Client: The target is a glycoside hydrolase family 19 catalytic domain-containing protein from Pseudomonadota, possibly just one domain of it.

Target sequence: MILSPIQIMRIVPRCPDEIAWTAGLNEALREFGIESRLQVAHLLAQLAHESAEFTRLVESLTYTSAERILSVWPSRFWLPSPQQPTCPAGKRDARGFVRAPVLLASYVYAGRNGNGAENTSDGFRFRGRGPIQITGRSNYARCGQALGLPLIEQPDLLTDPDVGARAAAWFWTDRKIGPLADANDIEAVTRKINGGTHGLDDRRRYLQTAMRVLS

Starting minibinder: RLSEESLEELKDIKDPQLYLKEYVKERKESGDDDEDDSIDDMVYVSNIRFPGHLFTKEDLEKYL

Here is the predicted structure of the unmutated complex.
Amino acid sequence: MILSPIQIMRIVPRCPDEIAWTAGLNEALREFGIESRLQVAHLLAQLAHESAEFTRLVESLTYTSAERILSVWPSRFWLPSPQQPTCPAGKRDARGFVRAPVLLASYVYAGRNGNGAENTSDGFRFRGRGPIQITGRSNYARCGQALGLPLIEQPDLLTDPDVGARAAAWFWTDRKIGPLADANDIEAVTRKINGGTHGLDDRRRYLQTAMRVLS
Amino acid sequence: RLSEESLEELKDIKDPQLYLKEYVKERKESGDDDEDDSIDDMVYVSNIRFPGHLFTKEDLEKYL
């Protein structure tokens, strides 16, 4: 299947540089053998949701509210209250991480997905990038090996449309998402990508649009 | 894991019971195996957001 820039703009009207993304997606689909209209529609729906229509390619870790930091990572942070007036062992004061994306990512992503300890800053260095949000040192390494690209040394390559599209197609294939899309099982596809069902209604709307446009 | 859009929607909720319902829903839907979301932590977060309300574990359990 070959996508046109007109089709991309109808599915994801906010996409910046639709010519570059269309070219990158077509080469990625060819490289990884993603050919069916149904699989392509599911893939586009997921990328549209994950990247806010290709407008958000790098995870933002700049938080302006300690309450929001706490609400996202309730097991990792603390804020004072009458019930908990002092910070318990194993948690950090959320106020120290407001407007501090390097500190926040380094702490919350330490030791996850092959990242080193907090003092390495791996959590920030290997934060989510690209339309599928490749995250973590191990995933950057695996993706880089599969694409033949130095993603550990040059993580920002994942924000280029050609590399970002290839990374998305690689992830789709590596996680064996294609058969789930062939069954038209958007909930199962979503769980493979997100780990849960967040935004499922939004993903369904994108899928419906993509199926109509690619008909 | 909670997205930026989900967090913005929760931020604007002024009704304590609606906030509780939506926060529990978002935590359940996140599917983040690396985050241990205990009932105690969710009660604590909800009470920080609405300090005069004093949510209990029982309040959260009806949405689990």

Consultant: All structures and binding effects here come from computation, not measurement.

Client: The first mutant is E29L. The binder's Glu29, in helix 2, hydrogen-bonds backbone to backbone with the target's Thr197. Does the substitution reduce the predicted hold?

Consultant: Yes, the predicted hold is reduced, and the mutant has no reliable pose. Leucine could make the same backbone bond, so that contact doesn't explain the loss.

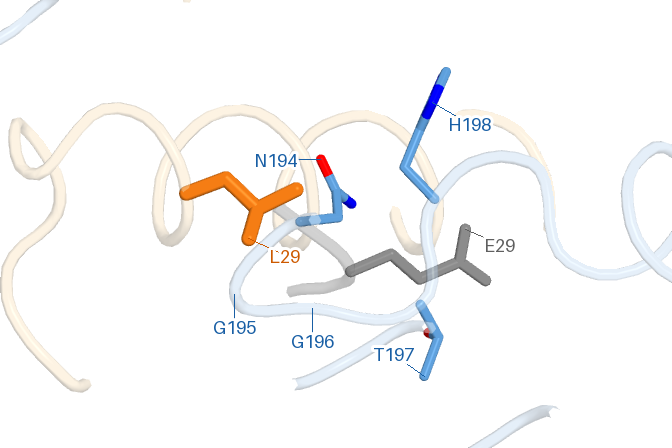
E29L laid onto the earlier pose near the target's Asn194 to His198, with the old side chain gray, the new one orange and target residues blue. These views use one predicted model apiece and draw its polar contacts as dashes; some don't hold up in repeat predictions, and the text doesn't count them.

Client: The binder's loop residue Glu35 only grazes the target's Trp73, Pro74 and Ser75. Is E35V a predicted gain or a loss?

Consultant: Seemingly a loss, again with no dependable placement. Valine branches close to the backbone and may restrict shapes this polar loop needs.

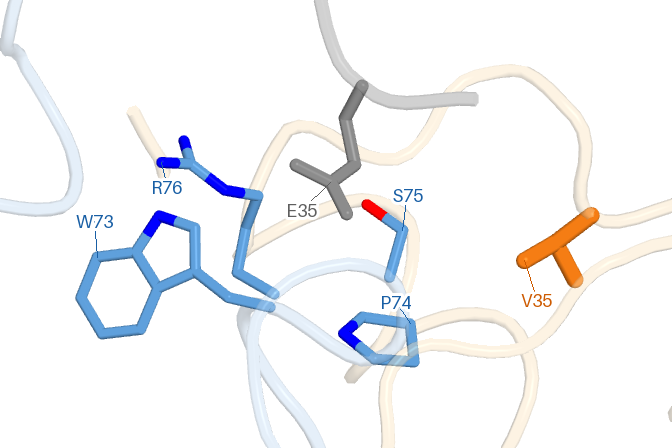
E35V laid onto the earlier pose beside the target's Trp73, Pro74, Ser75 and Arg76.

Client: In the same binder loop, Asp37 just brushes the target's Pro74. Can D37S out-bind the starting design in the predictions?

Consultant: Yes, it can, and it becomes the baseline. Ser37 has no lasting target contact, but the binder's Asp36 gains a hydrogen bond to the target's Ser75, Arg1 bonds through its backbone to the target's Asn194, and Leu7 meets the target's Ser71. The binder's Ser6 and Asp32 lose their links to the target's His198 and Arg112, respectively. Removing a charge from this very acidic loop may let it settle differently.

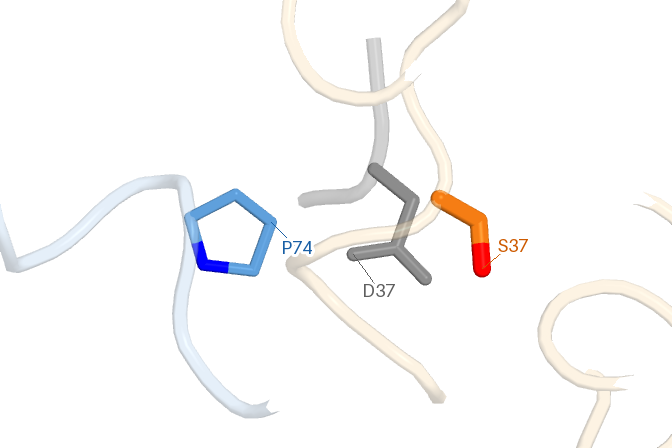
D37S beside the target's Pro74.

Client: Glu5, in the binder's first helix, forms a salt bridge with the target's Arg56. Does E5W weaken predicted binding?

Consultant: Yes, the modelled hold is weaker. Tryptophan lies against Arg56 but cannot pair with its charge, and that packing is probably a poor exchange for the salt bridge.

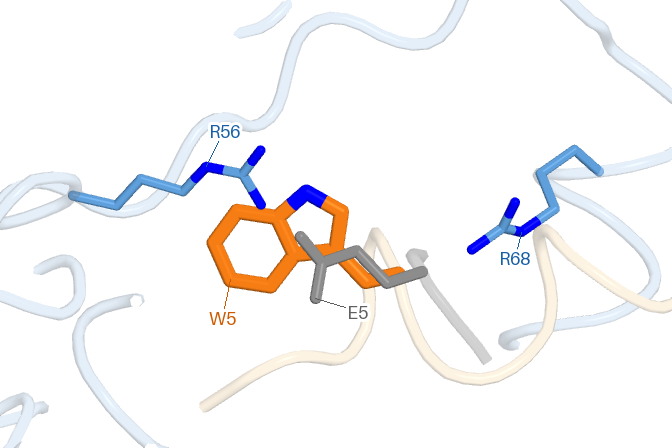
E5W with the target's Arg56 and Arg68.

Client: The binder's Asp36 rests against the target's Trp73 and Pro74 and hydrogen-bonds to Ser75, including its backbone. Which way does D36M move the prediction?

Consultant: Toward a loss. Met36 keeps no stable contact, and the binder's Arg27 loses its bond to the backbone of the target's Ser71. A short carboxylate accepts hydrogen bonds far better than methionine does, so it likely anchors this loop.

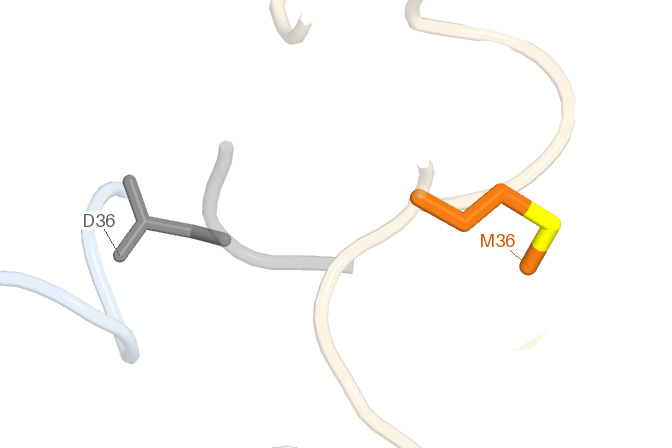
D36M, with the old binder laid onto the new pose and no target residue close enough to draw.

Client: Val45, in the binder's third helix, sits against the target's Leu70, Ser71 and Pro74. Is V45A predicted to beat the baseline?

Consultant: Yes, and it is carried forward. Ala45 touches only Leu70. The binder's Asp32 and Asp33 gain backbone hydrogen bonds to the target's Arg112 and Trp73, respectively, and Asp34 also meets Trp73. Bonds from the binder's Arg1 to the target's Asn194 and from Asp36 to the target's Ser75 go. Alanine favors helices, and its small size may let the binder seat more comfortably.

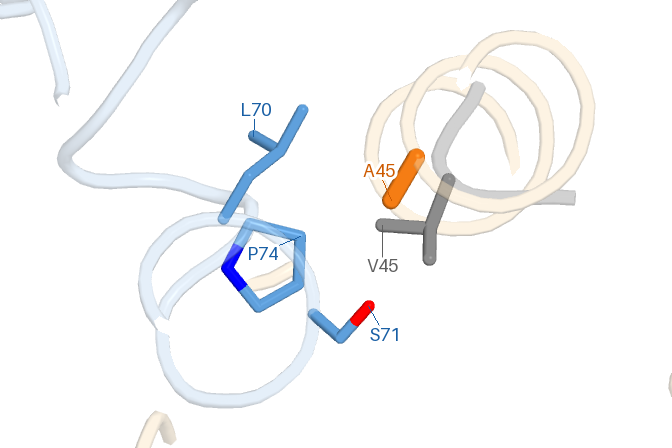
V45A with the target's Leu70, Ser71 and Pro74.

Client: Next, R1H, M42Q and I48V come together. The binder's Arg1 skims the target's Glu59, Gln133, Asn194 and His198. In helix 3, Met42 grazes the target's Pro74, and Ile48 nestles against the target's Leu70 and Leu79. Does the predicted grip suffer?

Consultant: Yes, greatly, and no trustworthy pose emerges. Valine may be too short to cover those leucines, but either of the other substitutions could be responsible.

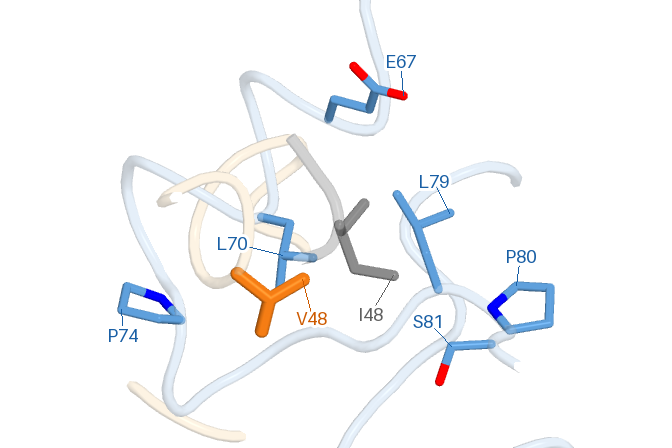
I48V laid onto the earlier pose, with target residues including Leu70, Pro74 and Leu79.

Client: Another mutant combines I48V with Y23R and R27K, both in helix 2. The binder's Tyr23 touches the target's Ser71 and bonds to its backbone, while Arg27 bonds to the backbone of the target's Val72 and touches Pro74. Ile48 lies on the same leucines. Gain or loss, as modelled?

Consultant: A large loss, with the placement again uncertain. Changing both hydrogen-bond donors could loosen helix 2. I48V is common to this mutant and the previous one, which makes it a suspect, but it isn't isolated in either.

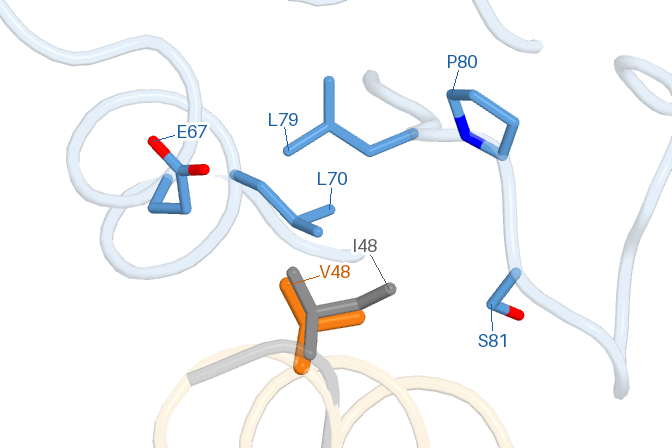
I48V with the target's Glu67, Leu70, Leu79, Pro80 and Ser81.

Client: With I48Y alone, tyrosine replaces the binder's isoleucine against the target's Leu70 and Leu79. Can it outdo the baseline's computed binding?

Consultant: No, it falls short. Tyr48 keeps both leucines and reaches the target's Ser81, while the binder's Arg49 meets the target's Glu67. The added contacts don't account for a loss, but a broad ring with a polar tip may fit this hydrophobic patch less well.

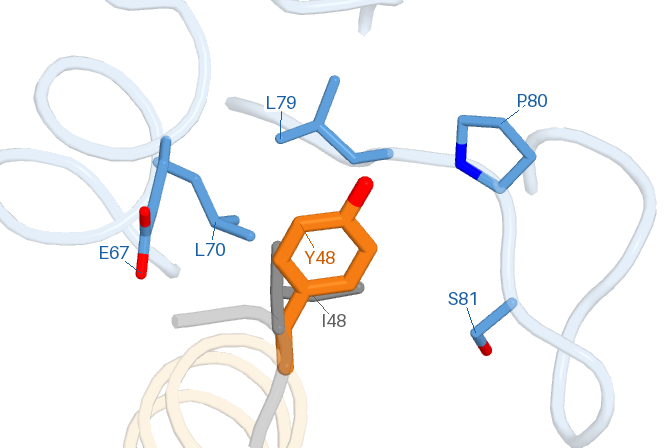
I48Y with target residues including Leu70, Leu79 and Ser81.

Client: The binder's Asp41, in helix 3, contacts the target's Pro74 and Ser75 and forms a salt bridge with its Lys91. Does D41N loosen the predicted hold?

Consultant: No, the modelled hold becomes firmer, making this the baseline. Asn41 gives up the salt bridge but stays against Pro74 and Ser75. The binder's Asp36 gains contact with the target's Trp73, Pro74 and Ser75 backbone, while Arg27 leaves the target's Pro74 and the backbone bonds from the binder's Asp32 and Asp33 disappear. A neutral amide may ease repulsion from the acidic loop, letting Asp36 settle.

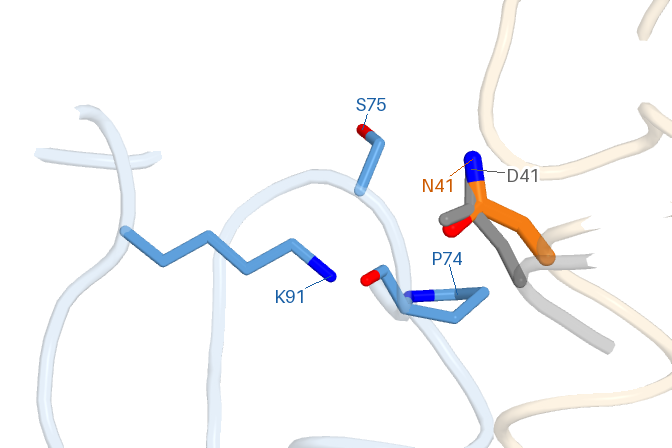
D41N with the target's Pro74, Ser75 and Lys91.

Client: Now I48Y returns with Asn41 in place, the binder's Ile48 still lying on the target's Leu70 and Leu79. Is it a predicted gain or loss here?

Consultant: Seemingly a large loss. Tyr48 touches the target's Glu67 and Ser81 as well as both leucines. Tyrosine fares worse in both backgrounds, suggesting that fit matters more here than reach.

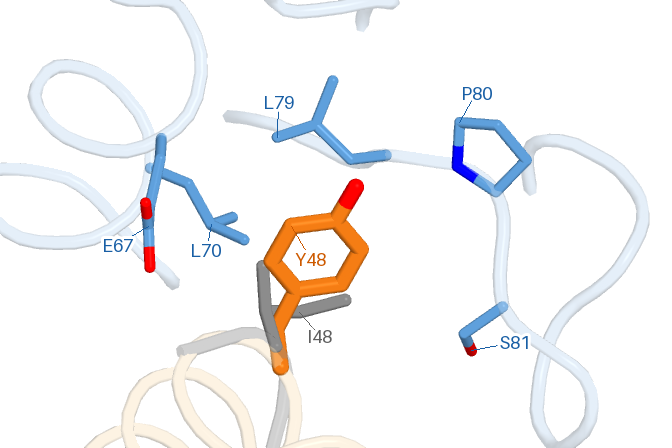
I48Y on the Asn41 baseline, with target residues including Glu67, Leu70, Leu79 and Ser81.

Client: Consider L7K, E29K and L54K together. The binder's Leu7, in helix 1, touches the target's Ser71, Glu29 has its backbone bond to the target's Thr197, and the loop residue Leu54 touches the target's Gln83. Can this mutant bind better in the model?

Consultant: No, it comes in below the baseline. Lys7 bonds to the target's Tyr63 and touches Val72. Lys29 keeps the backbone bond and leans on the target's Thr197 and His198, while Lys54 has no persistent contact. The binder's Arg1, Ser3 and Ser30 also reach His198, but its Glu4 and Arg49 lose their packing on the target's Tyr63 and Glu67, respectively. Added positive charge may suit this arginine-rich site poorly, though no single lysine can be blamed.

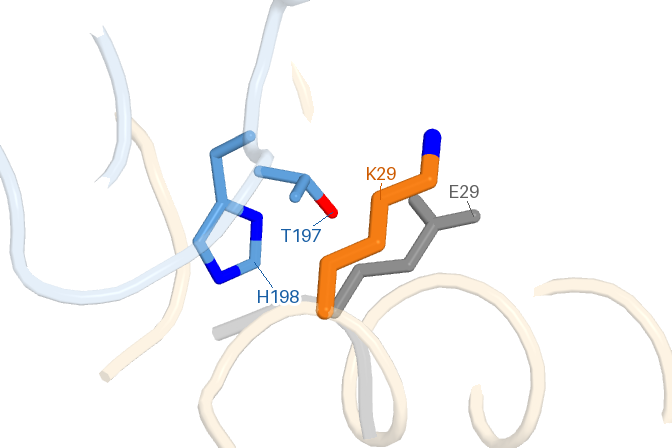
E29K with the target's Thr197 and His198.

Client: Lys11, in the binder's first helix, scarcely contacts the target's Arg68. Does K11E reduce predicted binding?

Consultant: No, the computed hold is about the same, so the baseline stays. Glu11 meets Arg68 and forms a salt bridge, but the binder's Glu8 loses its own, so one bridge may simply replace another. The binder's Arg1 gains contact with the target's Tyr63, Val72 and Trp73, while its Glu4 and Leu7 leave the target's Tyr63 and Ser71, respectively.

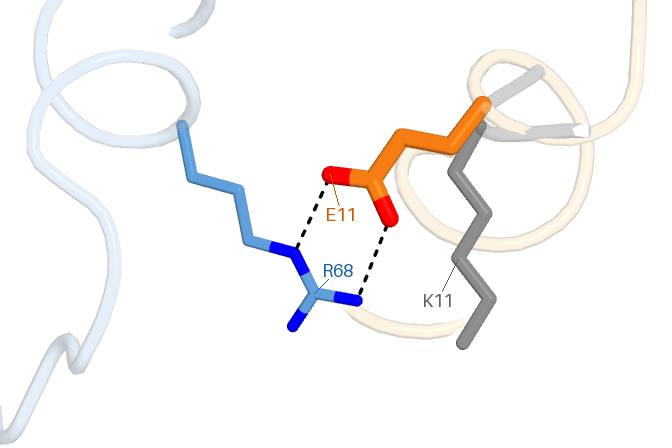
K11E with the target's Arg68.

Client: Q17M, S46A and L60V fall in the binder's helices 2, 3 and 4, and none of the old residues consistently touches the target. Is the combination a predicted gain or loss?

Consultant: Seemingly a gain, and all three join the baseline. The new residues make no steady target contact either, so the interface offers no explanation. They may help the binder's own fold, but their effects can't be separated.

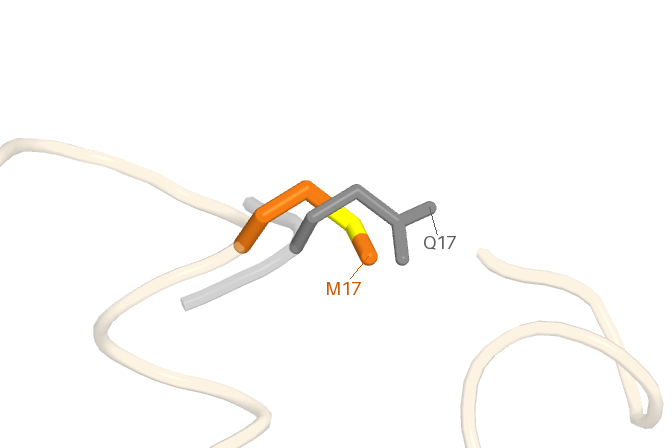
Q17M, with no target residue close enough to draw.

Client: What about E5H, D36T and N41T together? The binder's Glu5 pairs with the target's Arg56, Asp36 holds the target's Trp73 to Ser75 stretch, and Asn41 rests on that stretch's Pro74 and Ser75. Can this mutant surpass the baseline's predicted binding?

Consultant: No, it falls far short, and the pose shifts. His5 only brushes the target's Arg56 and Arg68, Thr36 has no lasting contact, and Thr41 retains only Pro74. The binder's Arg27 loses its bond to the target's Ser71, although Arg1 reaches the target's Glu50 and Gln133, and Leu7 meets the target's Val72. Replacing Glu5 or Asp36 alone also lowers predicted binding, so losing both carboxylates is a plausible cause. The part played by N41T is unknown.

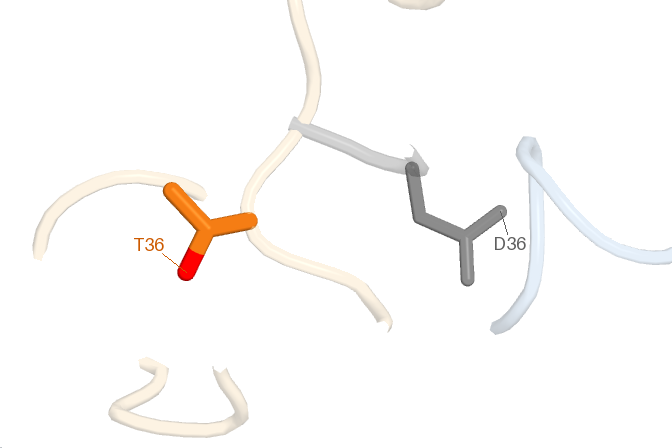
D36T, with the old binder laid onto the new pose and no target residue close enough to draw.

Client: Which design is best overall?

Consultant: The one carrying Q17M, D37S, D41N, V45A, S46A and L60V. It is predicted to bind far better than the start, with a confidently modelled interface.

Final sequence: RLSEESLEELKDIKDPMLYLKEYVKERKESGDDDEDSSIDNMVYAANIRFPGHLFTKEDVEKYL

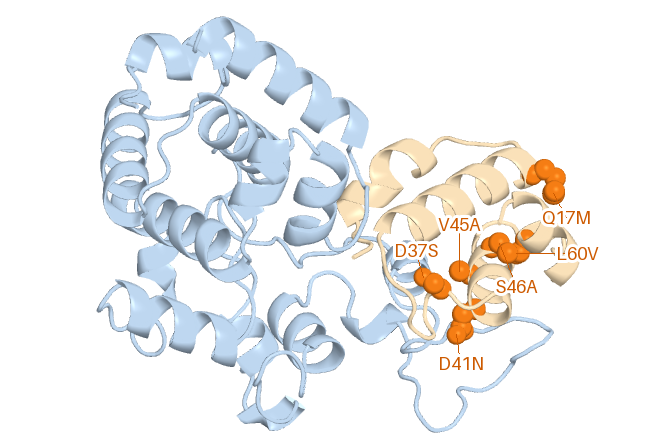
The whole final complex, with the target pale blue, the binder pale orange and side chains that differ from the start as orange spheres.

Client: What does this target want from a binder?

Consultant: The predictions favor acids facing its arginines: the binder's Glu5 against Arg56, and Glu8 against Arg68, where a further acid brings no clear benefit. Along the target's Ser71 to Ser75 stretch, they favor hydrogen bonds from the binder's Tyr23, Arg27 and especially the short carboxylate of Asp36.

The target's Leu70 and Leu79 appear to want a medium-sized aliphatic side chain like the binder's Ile48. Beside it, the binder's Tyr44 covers the target's Leu70, Trp78 and Gln84, while Glu26 and Glu29 bond to the target's Thr197 and His198 loop. Neither Tyr44 nor Glu26 is varied here, so their importance is inferred from contacts alone.

Near the target's Pro74, the models prefer small or neutral binder residues: Ser37, Asn41 and Ala45. They disfavor tyrosine at binder position 48, hydrophobic replacements for Glu5, Glu29, Glu35 or Asp36, and, less certainly, added lysines.